The starting design was an antibody Fv modelled against a bacterial carboxymuconolactone decarboxylase-like domain-containing protein.

Starting design: VH: QVQLVQSGAEVKKPGASVKVSCKAFGYNFTTSNIHWVRQAPGQGLEWVGWIAIFLANTRYAQKFQGRVTMTRDTSISTAYMELSRLRSDDTAVYYCARFPLQRILSGLDYWGQGTMVTVSS VL: DIQMTQSPSSVSASVGDRVTIACQASQSVSDYLNWYQQRPGKAPQLLIYKASRLQSGVPSRFSGSGSGTDFTLTINSLQPEDFATYYCQQSRYLPYTFGGGTKLEIK

Target: MPANDPYSAIYEELIGFVPPRIQHRIRVGLETDPELLEVVEKVREKAMYPDCFDTKTAQLILFAVLISHISPASEYHARGAVRAGATKEELHAVAGLAFLFRGLPAFNLAAEMINKIFDEGSQRDT

Folding the sequences together gives this model.
Amino acid sequence: MPANDPYSAIYEELIGFVPPRIQHRIRVGLETDPELLEVVEKVREKAMYPDCFDTKTAQLILFAVLISHISPASEYHARGAVRAGATKEELHAVAGLAFLFRGLPAFNLAAEMINKIFDEGSQRDT
Amino acid sequence: QVQLVQSGAEVKKPGASVKVSCKAFGYNFTTSNIHWVRQAPGQGLEWVGWIAIFLANTRYAQKFQGRVTMTRDTSISTAYMELSRLRSDDTAVYYCARFPLQRILSGLDYWGQGTMVTVSS
Amino acid sequence: DIQMTQSPSSVSASVGDRVTIACQASQSVSDYLNWYQQRPGKAPQLLIYKASRLQSGVPSRFSGSGSGTDFTLTINSLQPEDFATYYCQQSRYLPYTFGGGTKLEIK
Repeated sequence: MPANDPYSAIYEELIGFVPPRIQHRIRVGLETDPELLEVVEKVREKAMYPDCFDTKTAQLILFAVLISHISPASEYHARGAVRAGATKEELHAVAGLAFLFRGLPAFNLAAEMINKIFDEGSQRDT
Repeated sequence: QVQLVQSGAEVKKPGASVKVSCKAFGYNFTTSNIHWVRQAPGQGLEWVGWIAIFLANTRYAQKFQGRVTMTRDTSISTAYMELSRLRSDDTAVYYCARFPLQRILSGLDYWGQGTMVTVSS
Repeated sequence: DIQMTQSPSSVSASVGDRVTIACQASQSVSDYLNWYQQRPGKAPQLLIYKASRLQSGVPSRFSGSGSGTDFTLTINSLQPEDFATYYCQQSRYLPYTFGGGTKLEIK
């Protein structure tokens, strides 16, 4: 990561690492157009972390939105939700909601993410 | 009634190591990060690093890299900070503090009582 | 590292006074700025997060303002329990850094 990077701390705090595609966007932005990156990150922060939701609720909603787009970024928001106290049951309930309007591809993606996250959690505690 | 309770004061000689514990009460330990902050006598606050409890991933301030290790034991809701190769300028009160993942950007909302570590020959 | 400069380093005031404490960052930290109170012999306590948001349980006589590089903590109508040291802290850049502190003493 570039030495003067003000954007990574919130990802580290929320999900425990900076996702690789986000690292690329930050690096390219810092090298090419820091003003645009600043505007993009400010808008993203404002929309993503509204005061009216706690972190768990915001991340569960984002999980639903991103599995409905069949987006691999859904993993990051499932992780953020779990770190903020979401249960496997809550993530599965959200997957069911997305299924109603997007079908089995959304449900399959969600199930894959749920298993990935909770299998990792089980292993690291030993 | 969130509470962080730290282990007692330590007196160490230069070159030794110290391991400070921080036990969490009153909340789900795995839904937080624990930060460690120290304060030398009569001085201000200095951030040492943090551990994210869920996956045990860590970040350390560069000046402590190679000498500090942060760990946790989720079965007893306890975080640890170990500082090795101690020297006299490591004499400080070491605090653990919670970063709650329920509201990000919320600062360090609950602090332990502090653990005095004295390094003298 | 981001240098956080607090001013003044100390201030004497009376109960009922209004006090302002300034904090300046060496480069923009946006609104990623927290304020802590530390009473003698005690751990710090969070007062203000995200530059201006009041932590739960903190009296409304405390307020924070600013963005970018210049921040202010204001205490209206000082109470006896407010005589303490105050620290600002930026959380935009690693490592997180604190100001040097402002000691508020009874006149």

All structures and outcomes described here were computed, and none was measured. Numbering is sequential along each chain; antibody residues are marked VH or VL, and unmarked residues belong to the target.

CDR-H3 sat against the target's Thr55 through backbone hydrogen bonds, with VH Ile104 nestled among Ile10, Leu14 and Tyr49. CDR-H1 and CDR-H2 met two helical patches, one around Glu12 and Glu13 and the other around Arg83. VL covered Asn4 to Pro6 and formed salt bridges with Glu38, Glu45 and Asp51. Each variant was compared with the parent sequence, meaning the best design up to that point.

## Variant 1

VH F99Y/I104R was predicted to be harmful. VH Phe99 had rested against Glu13, and VH Ile104 in a largely hydrophobic patch. Neither replacement could be placed reliably. Burying arginine there may have been costly, but the two mutations were not separated.

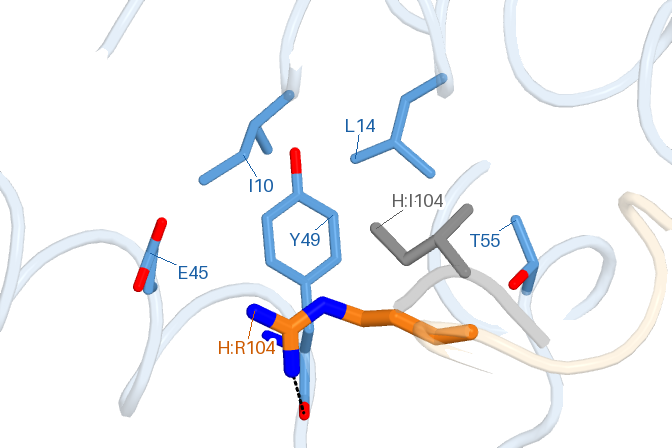
VH I104R with the old side chain in gray, the new in orange, and target Ile10, Leu14, Glu45, Tyr49 and Thr55 in blue. Here and below, any dashes link polar atoms that lie close in one sampled model; the text goes by what most predictions agree on, which may be fewer bonds.

## Variant 2

VH F99N with VL Y93F was expected to hurt. The original rings had contacted Glu13 and the Asn4 to Pro6 loop, respectively, and the new geometry was uncertain. Losing a whole ring in VH was chemically more drastic than losing a hydroxyl in VL, though either could have mattered.

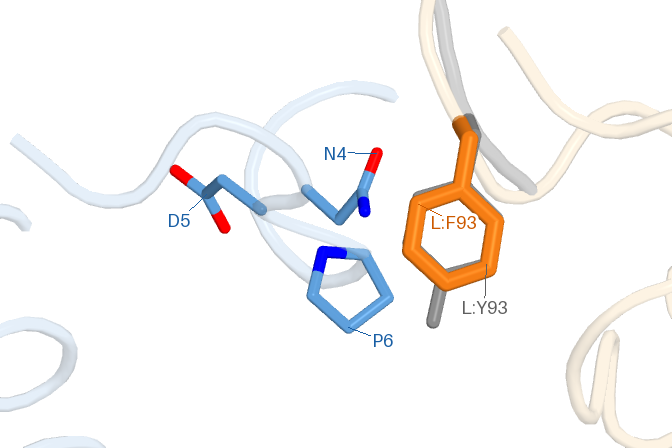
VL Y93F with target Asn4, Asp5 and Pro6.

## Variant 3

VL Y93R alone was a predicted loss. Tyrosine had lain along Asn4, Asp5 and Pro6, whereas arginine had no dependable placement. Aromatic rings pack well against proline, which may have counted for more than a positive charge near Asp5.

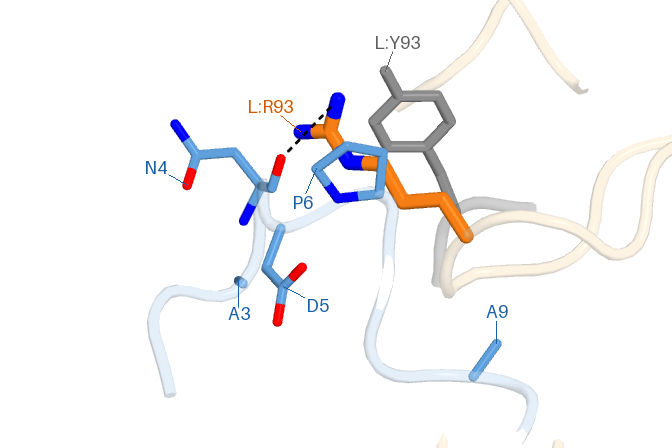
VL Y93R with target Ala3, Asn4, Asp5, Pro6 and Ala9.

## Variant 4

VH F54Y/L55G was predicted to be beneficial and became the parent sequence. VH Tyr54 kept the ring's contacts with Val82 and Arg83 but left Ile117. VH Leu55 had leaned on Arg124, while glycine only grazed Arg83. Arg83 switched its hydrogen bond from VH Asn33 to VH Asn57, and VH Thr74 lost its bond to Asp125. Glycine may have let the loop relax, but the contacts offered no clear explanation.

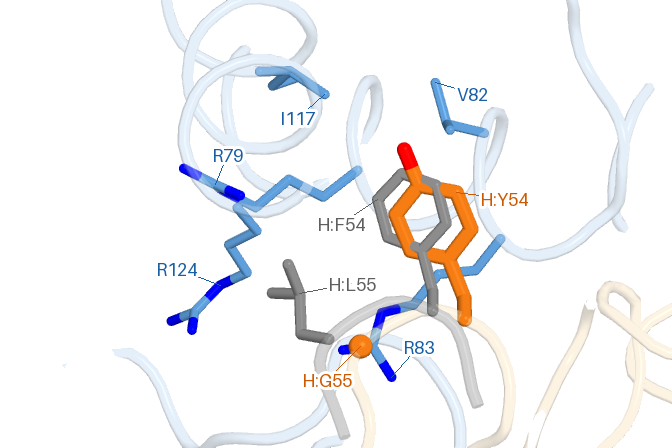
VH F54Y/L55G with target Arg79, Val82, Arg83, Ile117 and Arg124.

## Variant 5

VH Y54R/R59G was predicted to weaken binding greatly. It removed both the ring against Val82 and Arg83 and the salt bridge from VH Arg59 to Glu12. No trustworthy structure emerged, but repulsion between the new arginine and Arg83 could have added to the cost.

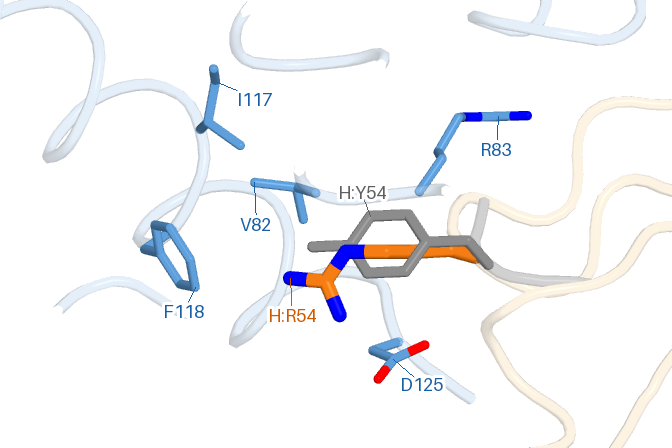
VH Y54R with target Val82, Arg83, Ile117, Phe118 and Asp125.

## Variant 6

VH I104Q produced a large predicted loss on its own. Isoleucine had fitted against Ile10, Leu14 and Thr55, and glutamine's position was unresolved. Together with the arginine tried earlier, this suggested that the patch needed a nonpolar side chain, since polar groups shed water there with little in return.

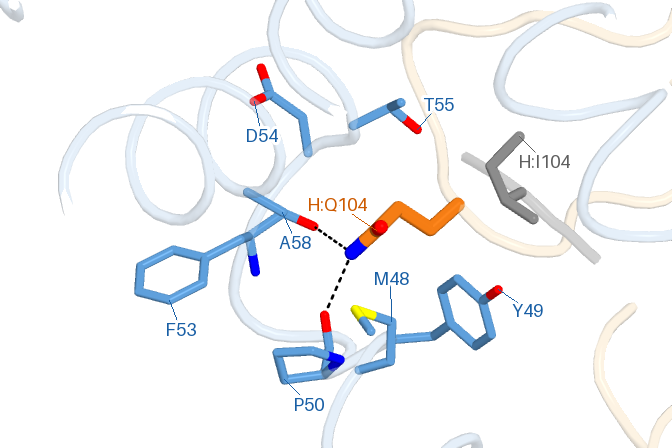
VH I104Q with target Met48, Tyr49, Pro50, Phe53, Asp54, Thr55 and Ala58.

## Variant 7

VH N33Y with VL Y96F was predicted to be strongly deleterious. In the parent sequence, VH Asn33 hydrogen-bonded to the backbone of Glu13, and VL Tyr96 both touched and hydrogen-bonded to that residue. The variant's binding mode was uncertain, leaving crowding in VH and the missing hydroxyl in VL as possible causes.

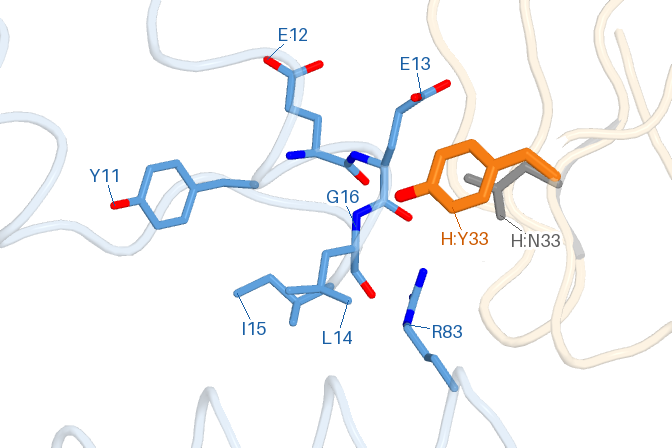
VH N33Y, laid onto the earlier design's pose, with target Tyr11 to Gly16 and Arg83.

## Variant 8

VH T31S was predicted to be harmless, but was not carried forward. Threonine had touched Ala84, while serine instead hydrogen-bonded to the backbone of Gly85. One small contact apparently made up for the other.

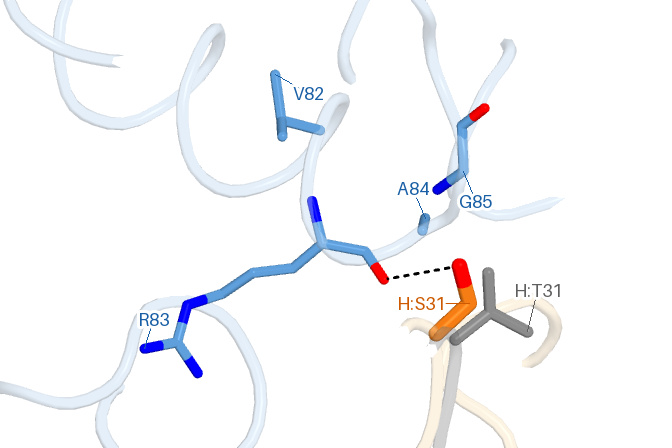
VH T31S with target Val82, Arg83, Ala84 and Gly85.

## Variant 9

VH Q102K with VL Y96N was expected to hurt badly. VH Gln102 had held Thr55 through its backbone, which lysine could in principle also do. Suspicion therefore fell on the short asparagine, which might not reach Glu13 as VL Tyr96 had, although neither new residue was reliably positioned.

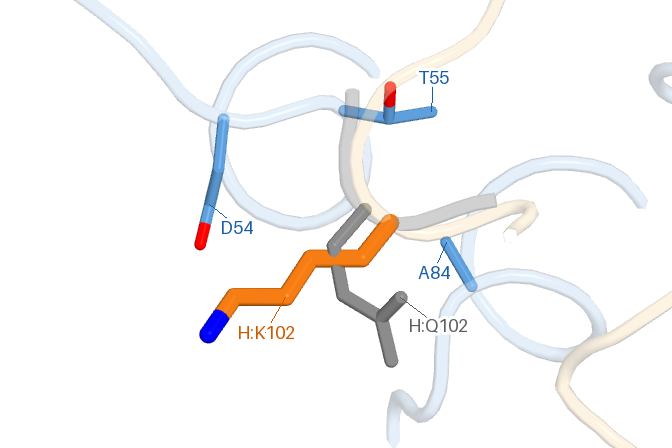
VH Q102K with target Asp54, Thr55 and Ala84.

## Variant 10

For VH Q102H with VL Q27N, the prediction was neutral, and the parent sequence stayed. Histidine kept both backbone hydrogen bonds to Thr55. VL Asn27 lost glutamine's hydrogen bond to Asn4 and merely brushed it, and VL Tyr96 no longer packed against Glu13. These losses seemed either minor or offset.

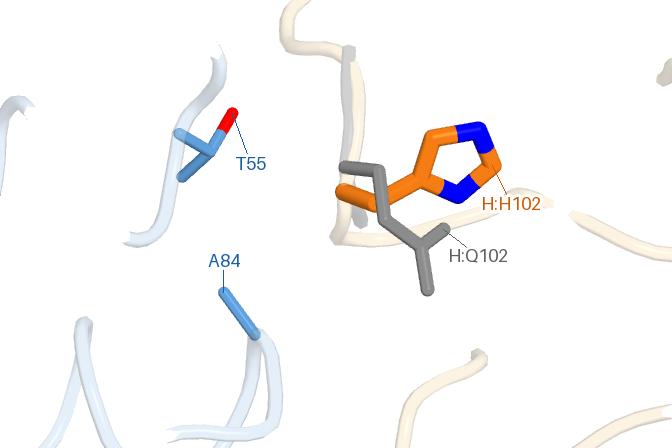
VH Q102H with target Thr55 and Ala84.

## Variant 11

VH N33K/F99H was predicted to be very harmful. Both original residues had contacted Glu13, asparagine by a hydrogen bond to its backbone and phenylalanine by packing. The new arrangement could not be established. A positive charge near a glutamate looks attractive, but lysine may have been too long for this space.

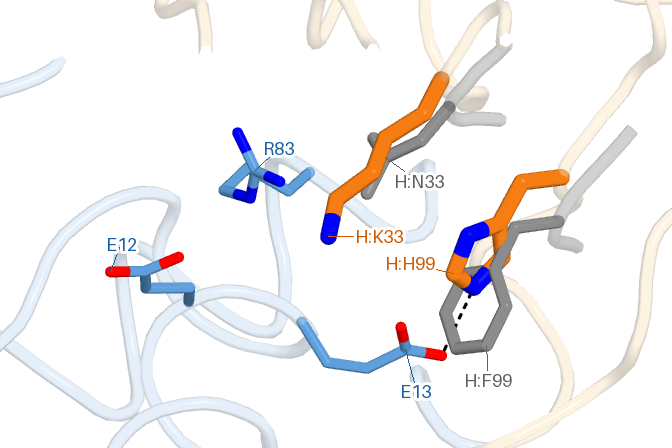
VH N33K/F99H with target Glu12, Glu13 and Arg83.

## Variant 12

VH A56G was expected to make no real difference and was not kept. Neither alanine nor glycine made lasting contact with the target, so the methyl group probably contributed little.

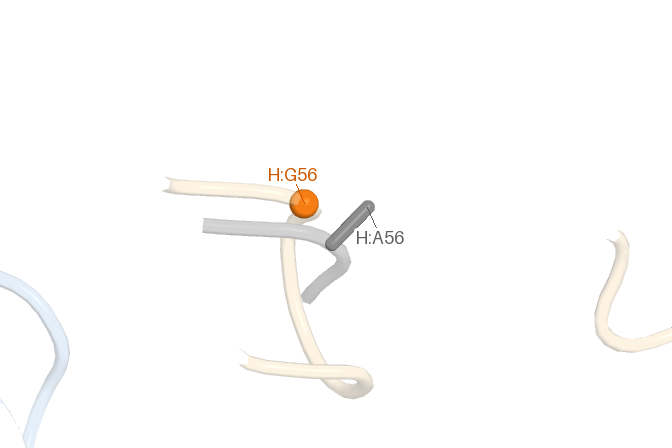
VH A56G, with no target residue close enough to be drawn.

## Variant 13

VH L101Y with VL Q27Y was predicted to weaken binding. VH Leu101 had packed against Arg83 while its backbone bonded to Thr55, and VL Gln27 had bonded to Asn4. A bulkier ring might have disturbed CDR-H3, but with neither tyrosine placed securely, the cause remained open.

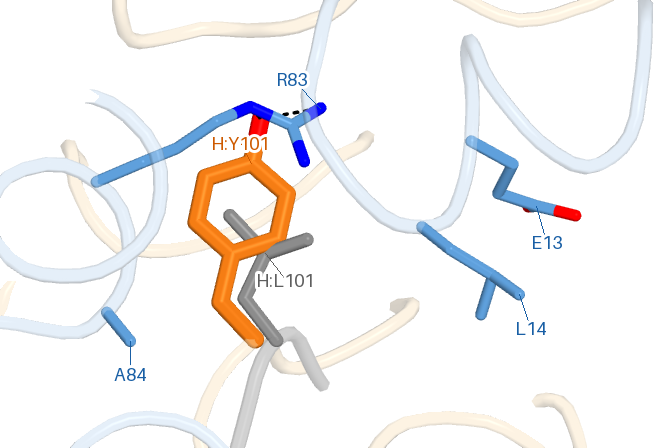
VH L101Y with target Glu13, Leu14, Arg83 and Ala84.

## Variant 14

VH N33H/Y54L brought a large predicted loss. It replaced the amide bonded to the Glu13 backbone and the ring against Val82 and Arg83, and gave no reliable structure. Every larger replacement for VH Asn33 had fared poorly, suggesting limited room, though each came with a second mutation.

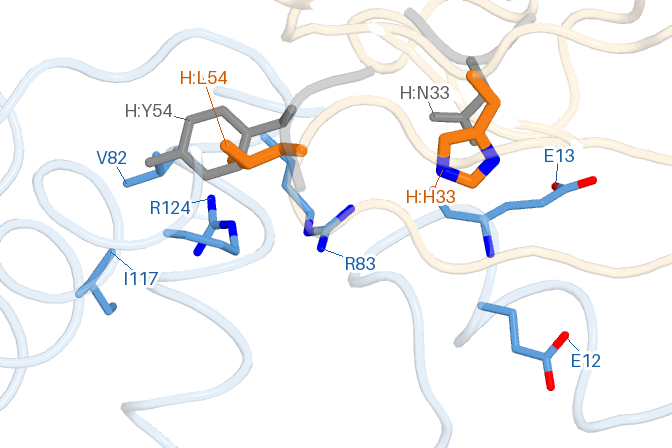
VH N33H/Y54L with target Glu12, Glu13, Val82, Arg83, Ile117 and Arg124.

## Variant 15

VL Y32K/Y96R was predicted to strengthen binding greatly, and both mutations entered the parent sequence. Each tyrosine had touched and hydrogen-bonded to a glutamate. Now VL Lys32 formed a salt bridge with Glu45, and VL Arg96 formed one with Glu13. Long, positive side chains plausibly suited this acidic surface better, although their separate shares were unknown.

Elsewhere, VH Leu105 shifted from Ile10 to Tyr49, VH His35 lost its hydrogen bond to Glu13, and VH Ile104 stopped packing against Thr55.

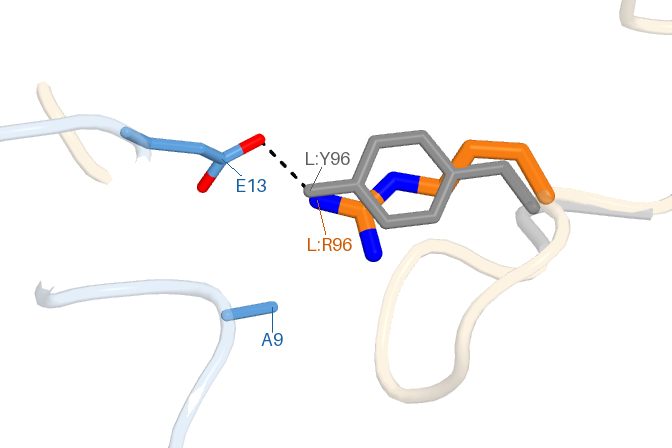
VL Y96R with target Ala9 and Glu13.

## Variant 16

VH N57D was a predicted gain and was carried forward. Asparagine had touched Gly16 and hydrogen-bonded to its backbone and to Arg83. Aspartate traded these contacts for a salt bridge with Arg83, while VH Leu101 gained contact with Leu14. Because asparagine and aspartate are nearly the same size, the added charge was the likely reason.

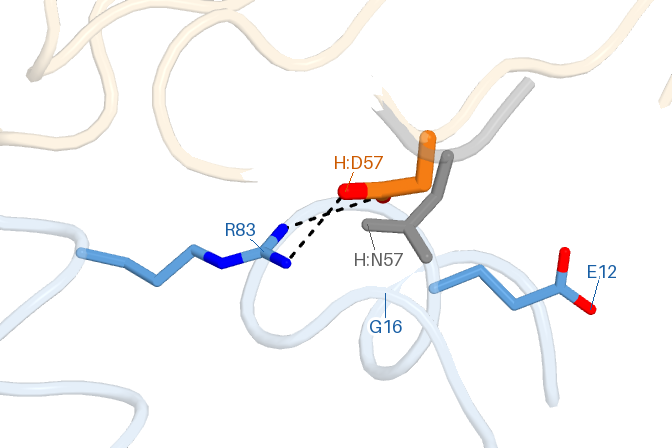
VH N57D with target Glu12, Gly16 and Arg83.

## Variant 17

VH W50R with VL Y93F was predicted to be neutral and was not adopted. Tryptophan's packing against Glu12 and Glu13 gave way to a hydrogen bond from arginine to the Glu12 backbone, with no salt bridge. VH Asn33 and VH His35 gained hydrogen bonds to Glu13, and VH Gln102 met Asp54, perhaps compensating. VL Phe93 kept the contacts with Asn4, Asp5 and Pro6, hinting that VH F99N had been the costlier mutation in variant 2.

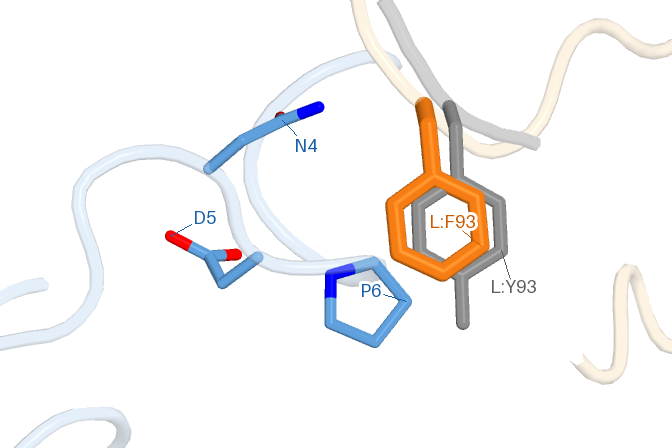
VL Y93F with target Asn4, Asp5 and Pro6.

## The resulting design

The best design combined VH F54Y/L55G/N57D with VL Y32K/Y96R. It represented a large predicted gain over the start, and its interface was modelled with confidence.

Final design: VH: QVQLVQSGAEVKKPGASVKVSCKAFGYNFTTSNIHWVRQAPGQGLEWVGWIAIYGADTRYAQKFQGRVTMTRDTSISTAYMELSRLRSDDTAVYYCARFPLQRILSGLDYWGQGTMVTVSS VL: DIQMTQSPSSVSASVGDRVTIACQASQSVSDKLNWYQQRPGKAPQLLIYKASRLQSGVPSRFSGSGSGTDFTLTINSLQPEDFATYYCQQSRYLPRTFGGGTKLEIK

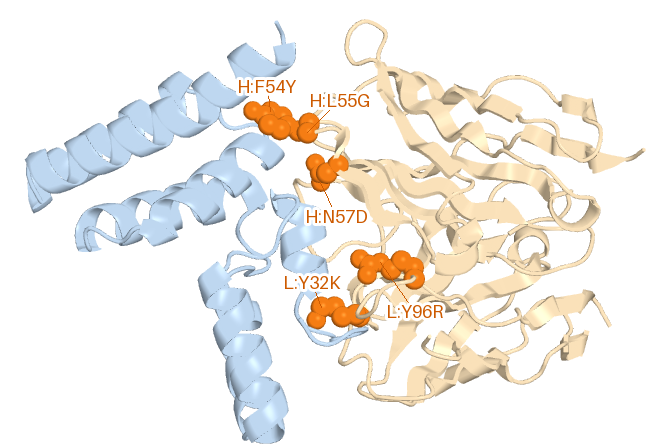
The whole final complex, with the target pale blue, the binder pale orange and the side chains that differ from the start as orange spheres.

## What the target wants

The predictions favored opposite charges at positions already within reach of charged target residues: VL Lys32 for Glu45, VL Arg96 for Glu13 and VH Asp57 for Arg83. Salt bridges from VH Arg59, VL Arg53 and VL Arg92 were also retained.

They also favored a hydrophobic side chain at VH 104 and aromatic rings at VL 93 and, on evidence from paired mutations, VH 54 and VH 99. The CDR-H3 backbone stayed bonded to Thr55, while VH 31, VH 56 and VH 102 tolerated modest changes.

The results argued against polar residues at VH 104, arginine at VL 93 and, less certainly, larger residues at VH 33. Positive charge alone was not enough on this acidic surface: it was predicted to help where the new side chains formed salt bridges.